# Designing a nanobody against archaemetzincin

The target is archaemetzincin, from Archaea: MIPDGEAGRALKPALSIFPGMRLALFHDRRSMADVACLKAALEDCYGTFGLRVEERGYLYVPFQGQKLNAAMLLKHLDRTVEREKVLWLLSSELFYPGIGAVFGCCTDRVALLDSRLDPEVLAKEARHEVGHLLGLGHCQKTCVMSLSQTEERAREKPSRLCDSCAARLRSEISL

The starting binder is a 113-residue nanobody: QVQLVESGGGLVQPGRSLRLSCAASGYIVSSGYSAWYRQAPGKQRELVASIYRSGSTDYADSVKGRFTISRDNGKNTVYLQMNSLKPEDTAVYYCNVGSHGYWGQGTQVTVSS

A model of the two together, with the target as the first chain:
């Protein structure tokens, strides 16, 4: 049972309402300019499902190189920020061992996104990765959850969920 | 740490069946999203089948009616039953759990006379 504080309770964010529908948004040094735009794009797409995006600021990238290992970055993010769903914007090429280059990558709780993508594509891929964090898989229809392995394909796909994926999301978040 | 062991691939004649298995440890497959992907030489990796936490499933059009994804929560294993195999199904098949965060090393399926 969560104790009900007096005046402090009135000032608290909605901690007891949808903890799984909060997204902590971090960035590296070069990605800060994209944060407000991506927060708006994500809340425009997922706000009707209760998603709130919290800008959390800079998170140091402890790895060097032209290409960064997404598996290591996911592990680092998972250990560094506990309990919350997280998106980490990185101005670097990402690769996943055994898969190759990726625009983004995620687990069921933490996600990465290459912020060097063209702004239109970046917003779509952010919506795509957050869809995964919320429990959606790839979609075979015209949908933001469609698999996109090139910028050209990402530009061609819609920026929003199709009706089927929206219905699935409502079902998955109620579990 | 999460480990995935894929098995069940092989060489089969067209029209035959195979069942792929993905035994997981360190991740509870019933708690989230699982999928099978495939990648043919020179092609991009494509989604084949998905099973969601709710138990509902989705399939690529090219495999609908022929492939079935399922899971056995007691064995913490995800399956892909592949019936009526065609040469076009030849690929390395990859198991994925945890919304693309955990992947197996793949199992080769070759459909050839």
């Amino acid at each position: 049972m969560i104790p009900d504080g007096e005046a402090g309770r009135a000032l608290k964010p909605a901690l007891s309402i949808f903890p799984g529908m909060r997204l902590a948004l971090f960035h590296d040094r070069r990605s800060m300019a994209d944060v407000a735009c991506l927060k708006a794009a994500l809340e425009d797409c997922y706000g009707t499902f209760g998603l709130r995006v919290e800008e959390r600021g800079y998170l140091y990238v402890p790895f060097q190189g032209q290409k960064l290992n997404a598996a290591m970055l996911l592990k680092h993010l998972d250990r560094t920020v506990e309990r919350e769903k997280v998106l980490w914007l990185l101005s670097s090429e990402l690769f996943y061992p055994g898969i190759g280059a990726v625009f983004g990558c995620c687990t069921d709780r933490v996600a990465l996104l290459d912020s060097r993508l063209d702004p239109e594509v970046l917003a779509k891929e952010a919506r795509h990765e957050v869809g995964h964090l919320l429990g959606l898989g790839h979609c075979q229809k015209t949908c933001v959850m469609s698999l996109s392995q090139t910028e050209e394909r990402a530009r061609e796909k819609p920026s929003r969920l199709c009706d089927s994926c929206a219905a699935r999301l409502r079902s998955e978040i109620s579990l | 740490q999460v480990q995935l062991v894929e098995s069940g691939g092989g060489l089969v004649q067209p029209g035959r069946s195979l069942r792929l298995s993905c035994a997981a440890s360190g991740y509870i497959v019933s708690s989230g999203y699982s999928a099978w992907y495939r990648q043919a030489p020179g092609k991009q990796r494509e989604l084949v089948a998905s099973i969601y936490r709710s138990g509902s499933t989705d399939y690529a059009d090219s495999v609908k009616g022929r492939f079935t994804i399922s899971r056995d929560n007691g064995k913490n294993t995800v399956y892909l039953q592949m019936n009526s195999l065609k040469p076009e199904d030849t690929a390395v098949y990859y198991c994925n759990v945890g919304s693309h965060g955990y992947w197996g090393q793949g199992t080769q399926v070759t459909v050839s006379s």

Residues are numbered sequentially along each chain, not by an antibody convention. Archaemetzincins are zinc metalloproteases, and the site includes the zinc-binding motif's H128, E129, H132 and H138. Around these lie the target's strand residues Y96, I99 and C106, loop residues T107, D108 and G135 to G137, and helix residues R168 and E172.

Every structure and change in binding described here is a computational prediction, untested by measurement. Each design is made from the current lead, the best so far, and compared with it. Substitutions are always in the nanobody, and the residues they contact belong to the target.

## 1. D58N and G101D

In CDR2, D58 forms a salt bridge with R168. In CDR3, G101 makes backbone hydrogen bonds with Y96 and C106. Predicted binding is sharply reduced, and no reliable bound structure emerges. Losing the salt bridge or forcing a charge against the target's strand could each be responsible.

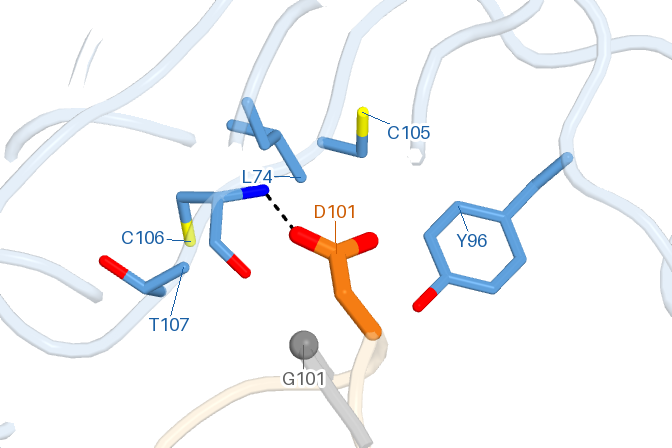
G101D near Y96, C106 and T107, with the old side chain in gray, the new one in orange and target residues in blue. In every panel, a dashed line is a polar contact in that particular model; only those that persist from model to model count as bonds in the text.

## 2. Y52R

Y52, in CDR2, rests against L136, R168 and E172. Arginine brings a large predicted loss, leaving the nanobody's position uncertain. Although it could in principle pair with E172, it gives up a flat ring and may repel R168.

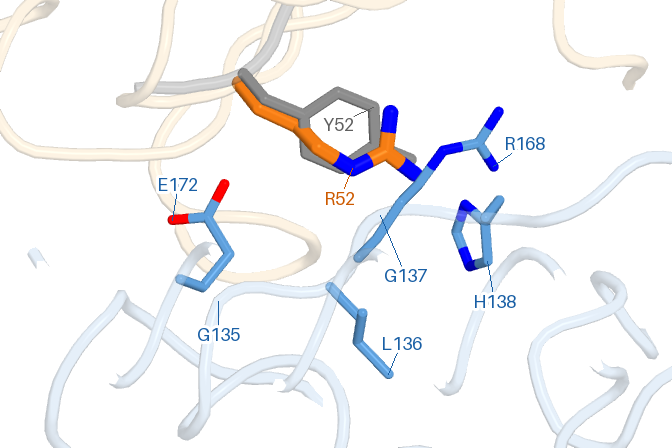
Y52R with L136, R168 and E172.

## 3. Y33N and S54Y

CDR1's Y33 lies against G137, while CDR2's S54 hydrogen-bonds to E172. This design is expected to be a much weaker binder. With no trustworthy model of the complex, the cost of shrinking one side chain cannot be separated from that of enlarging the other.

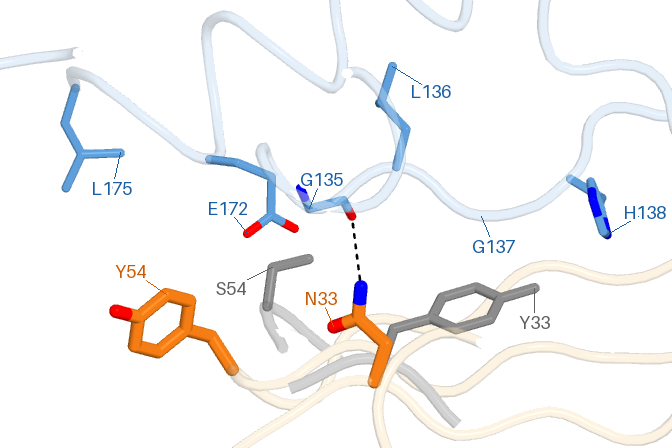
Y33N and S54Y with G137, E172 and L175.

## 4. G101A and Y102F

G101 bonds to Y96 and C106 through its backbone, and its CDR3 neighbor Y102 touches T107. Predicted binding is improved, making this the current lead.

A101 keeps the backbone bonds and adds contact with T107, which F102 still touches without the hydroxyl. Alanine may fill a small gap and stiffen the loop, though either substitution could supply the gain.

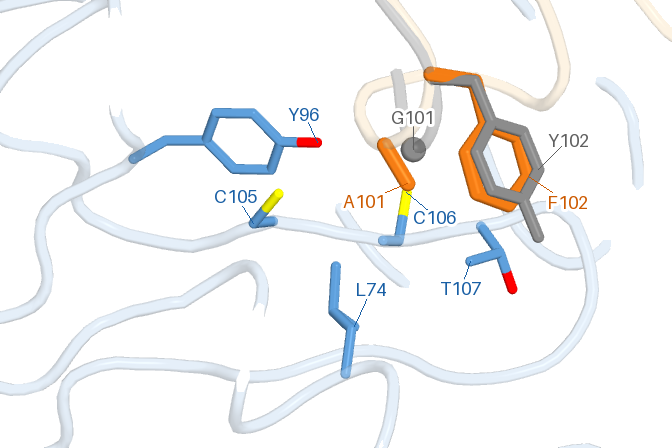
G101A and Y102F with Y96, C106 and T107.

## 5. Y33V and Y52K

Both tyrosines touch G137 in the current lead, and Y52 also meets L136, R168 and E172. The pair is predicted to destabilize the complex severely, and no dependable binding mode is found. The result echoes Y52R, but the loss of Y33 may contribute too.

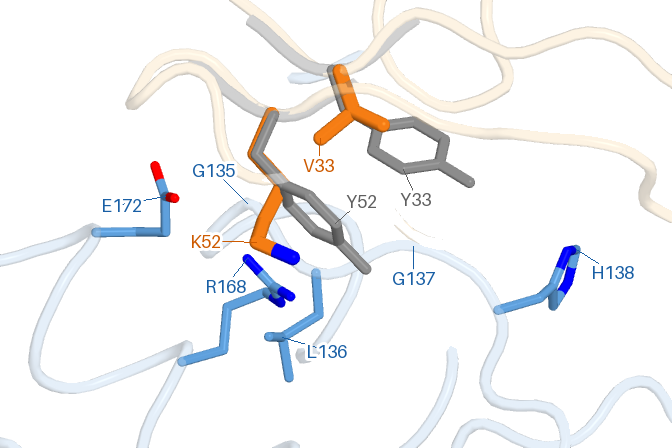
Y52K and Y33V, laid onto the earlier design's pose, with L136, G137, R168 and E172.

## 6. S99Y

S99, in CDR3, sits against H132. With tyrosine, predicted binding is reduced. The ring extends to D108, G135 and L136, but CDR2's R53 and S54 lose hydrogen bonds to E172. In this setting, fitting the ring may pull another part of the interface out of place.

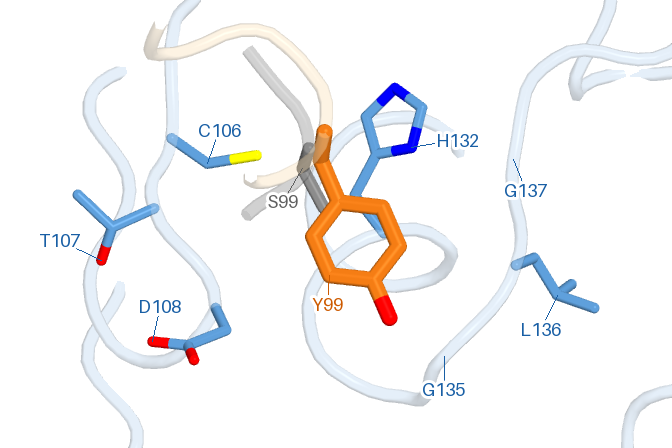
S99Y with D108, H132, G135 and L136.

## 7. G98L and H100F

Within CDR3, G98 only grazes C106, T107 and D108. H100 hydrogen-bonds to H132, pairs with C106 backbone to backbone, and touches H138. The result is a predicted loss.

L98 meets T107 and D108, but F100 retains only H138, and the nanobody's F102 leaves T107. Trading hydrogen bonds for hydrophobic bulk is a plausible cause, though neither substitution is isolated.

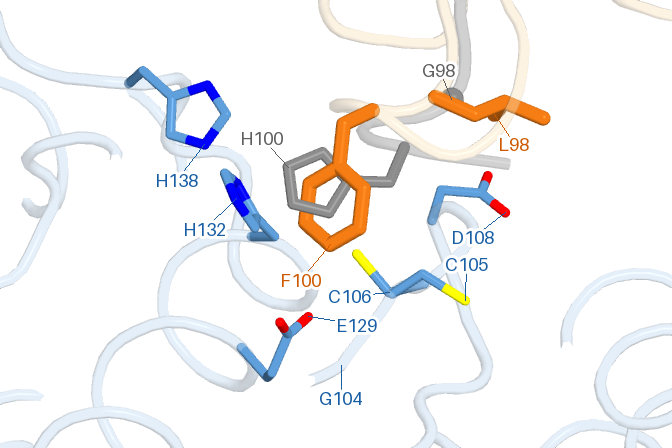
H100F and G98L with C106, D108, H132 and H138.

## 8. H100E

H100 lies among C106, H132 and H138, hydrogen-bonding to the first two. Glutamate is predicted to stabilize the complex, and this becomes the current lead.

E100 preserves those bonds, adds another to the backbone of C106 and touches C105. The closer fit to the strand apparently outweighs having the like charge of E129 nearby.

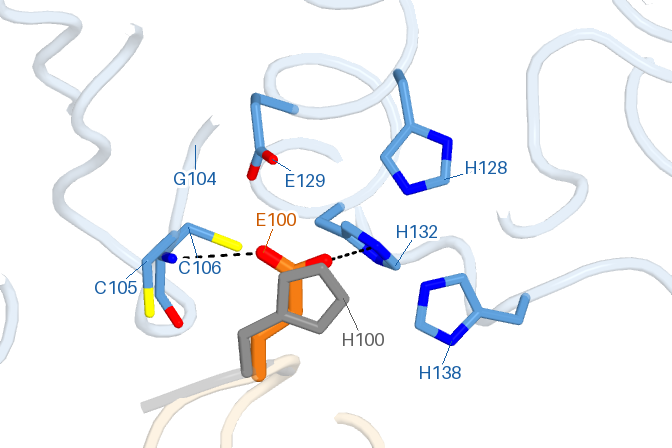
H100E with C105, C106, E129, H132 and H138.

## 9. Y27R and E100W

CDR1's Y27 leans on D108 and hydrogen-bonds to it, while E100 engages C105, C106 and H132. Replacing both gives an expected weaker binder.

R27 forms a salt bridge with D108. W100 keeps the backbone pairing with C106 and reaches G137 and H138, but lacks glutamate's other hydrogen bonds. This design alone cannot tell us which substitution matters.

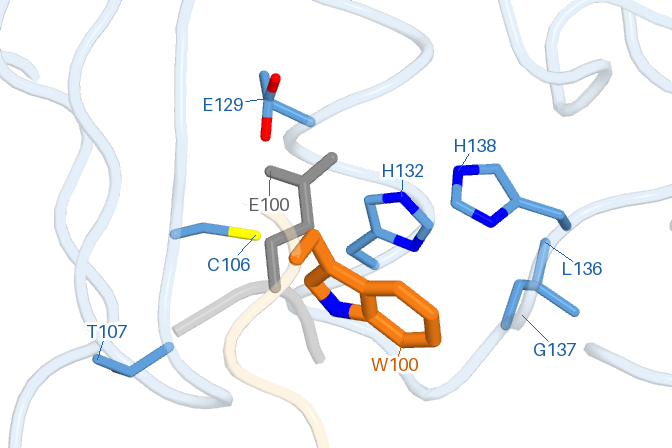
E100W with C106, H132, G137 and H138.

## 10. Y27R

Now only Y27, the partner of D108, changes. The predicted loss is large, greater than with E100W alongside, so design 9 cannot simply be blamed on tryptophan.

The salt bridge forms again, but E100 loses its hold on C105 and C106 and turns to H138. An attractive charge pair seems to be poor compensation for a disturbed CDR3.

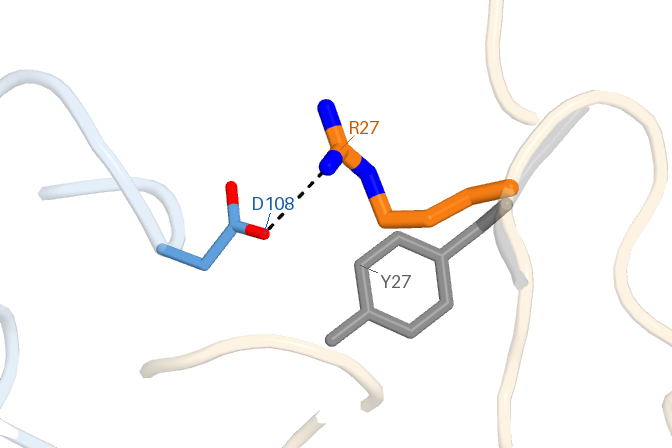
Y27R with D108.

## 11. A101Y

A101 touches T107 and makes backbone bonds with Y96 and C106. Tyrosine greatly reduces predicted binding. It finds G104 and C105 but drops the C106 pairing, and the nanobody's Y27 loses its bond to D108. The ring probably needs more room than this position offers.

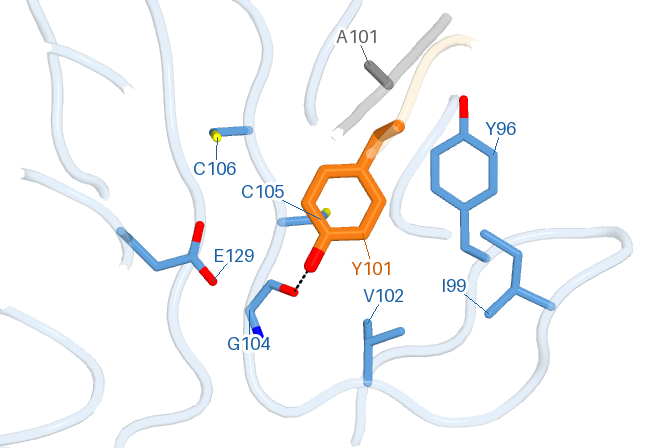
A101Y with Y96, G104, C105 and C106.

## 12. S99Y

S99 touches T107 and H132 in the current lead, which now carries E100. This time tyrosine gives a predicted gain and is carried forward.

Y99 spreads across D108, H132 and G135 to G137, hydrogen-bonding to the backbone of G135. The nanobody's Y52 gains a bond to the backbone of G137, although S54 again loses its backbone bond to E172. Only H100E distinguishes this design from design 6, so glutamate probably positions the loop to accommodate the ring.

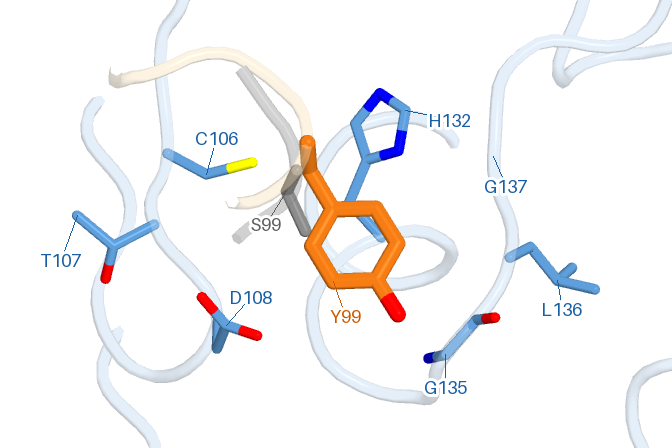
S99Y with D108, H132, G135, L136 and G137.

## 13. Y27V

Y27 offers D108 both a ring and a hydrogen bond. Valine is expected to make a weaker binder. It has no lasting contact with the target, presumably being too short to reach.

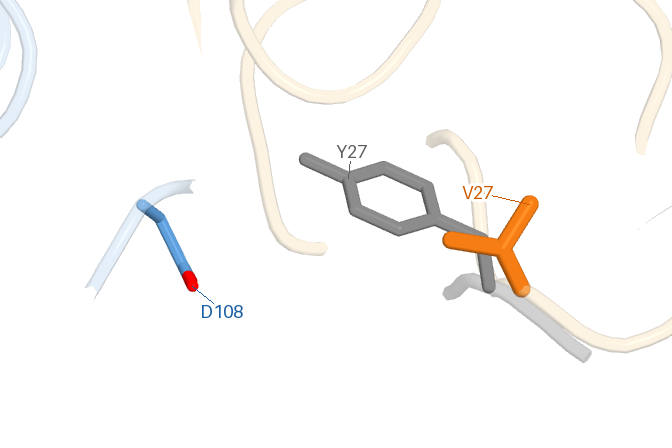
Y27V with D108.

## 14. Y52L

Y52 spans L136, G137, R168 and E172 and bonds to the backbone of G137. Leucine is predicted to destabilize the complex strongly.

L52 touches only E172, and the nanobody's S56, Y99 and E100 also lose contacts. Since a neutral replacement fares badly too, the position likely depends on tyrosine's shape and hydroxyl, beyond any dislike of positive charge.

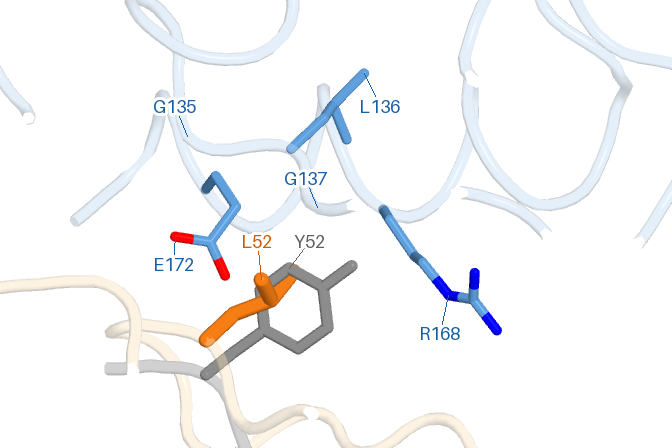
Y52L with L136, G137, R168 and E172.

## 15. T57W

T57, in CDR2, just brushes R168. Predicted binding is essentially unchanged, so the current lead stays. W57 bonds to R168 through its backbone, suggesting that the large side chain has little to do with the target.

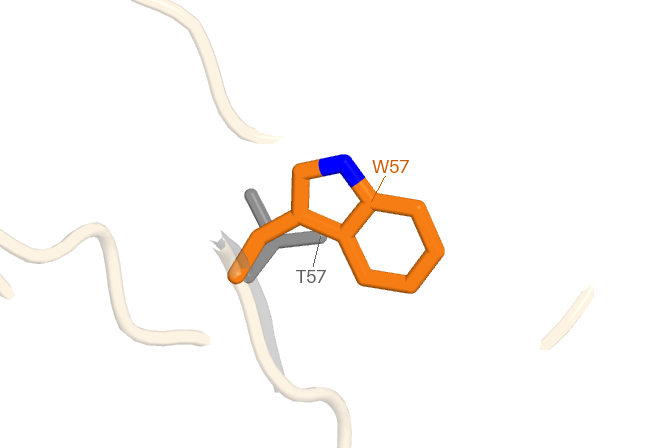
T57W, with no target residue close enough to be drawn.

## 16. Y59Q

Y59, also in CDR2, makes only glancing contact with Q140. The substitution leaves predicted binding about the same and is not kept. Glutamine is equally distant from the interface, which likely explains the tolerance.

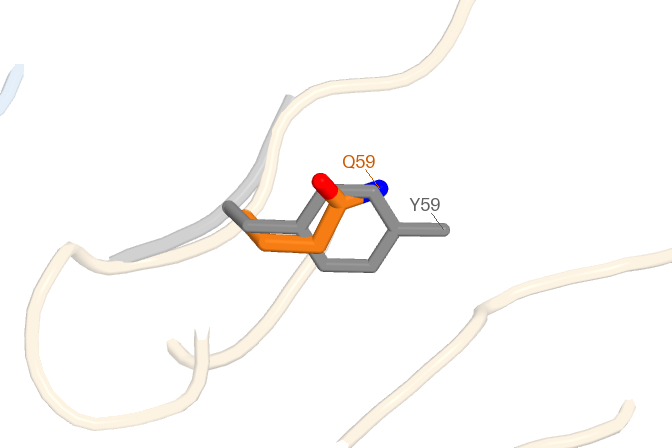
Y59Q, with no target residue near enough to show.

## 17. G98Y and Y99N

G98 skims C106 to D108, while Y99 covers D108, H132 and the G135 to G137 loop. Together the substitutions cause a large predicted loss.

Y98 meets T107 and D108, but N99 reaches only H132. The nanobody's Y27 leaves D108, and Y52 loses its bond to G137. The new ring may displace Y27 without replacing Y99's coverage, though the effects are not separable.

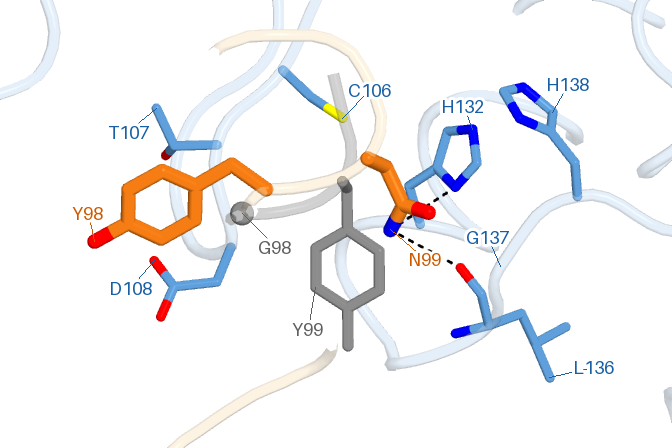
Y99N and G98Y with T107, D108, H132 and G137.

## 18. Y33Q and A101I

Y33 rests on G137, and A101 touches T107 while bonding to Y96 and C106. Predicted binding falls steeply.

Q33 still touches G137. I101 presses against Y96 and C105 without the backbone bonds, and the nanobody's Y27 and Y52 lose hydrogen bonds as well. Crowding at 101 would fit design 11, but Y33Q may share the blame.

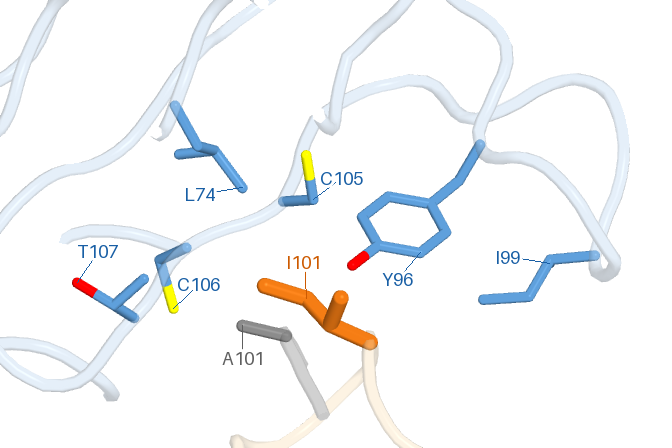
A101I with Y96, C105, C106 and T107.

## What this target wants

The best design overall is design 12, which carries S99Y, H100E, G101A and Y102F and is predicted to bind far more strongly than the start, with a confidently modelled interface.

Its sequence is: QVQLVESGGGLVQPGRSLRLSCAASGYIVSSGYSAWYRQAPGKQRELVASIYRSGSTDYADSVKGRFTISRDNGKNTVYLQMNSLKPEDTAVYYCNVGYEAFWGQGTQVTVSS

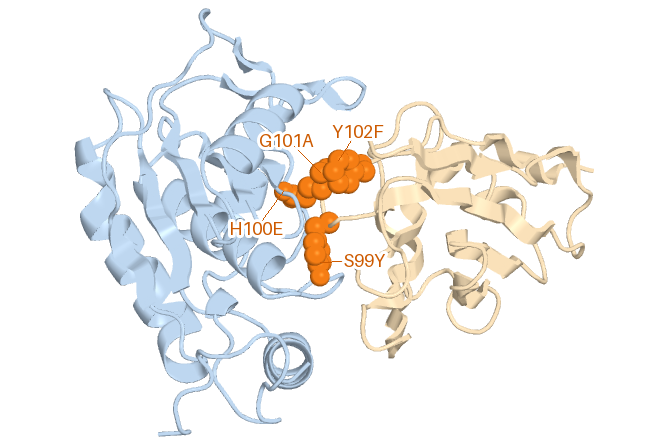
The final complex, with the target in pale blue, the binder in pale orange and side chains that differ from the start as orange spheres.

The predictions favor a CDR3 that pairs its backbone with the target's C106. That is best served by glutamate at 100, which also hydrogen-bonds to H132, and a small residue at 101, here alanine beside F102. With E100 in place, tyrosine at 99 is favored for covering H132 and the G135 to G137 loop.

Outside CDR3, they favor tyrosine at 52, between that loop and the R168/E172 helix, and at 27, against D108. The nanobody's R53, S54 and S56 supply hydrogen bonds to the helix, and framework residues Y37, Q44, L47 and W103 add contacts that were never varied. Y33 and G98 are prudent to keep, although they were only changed in pairs. Positions 57 and 59 tolerate the substitutions tried.

The predictions argue against bulk at 101, replacing Y52, and trading Y27 for a short side chain or a salt bridge. New contacts tend not to pay when they cost the hydrogen bonds that hold the loops on the target.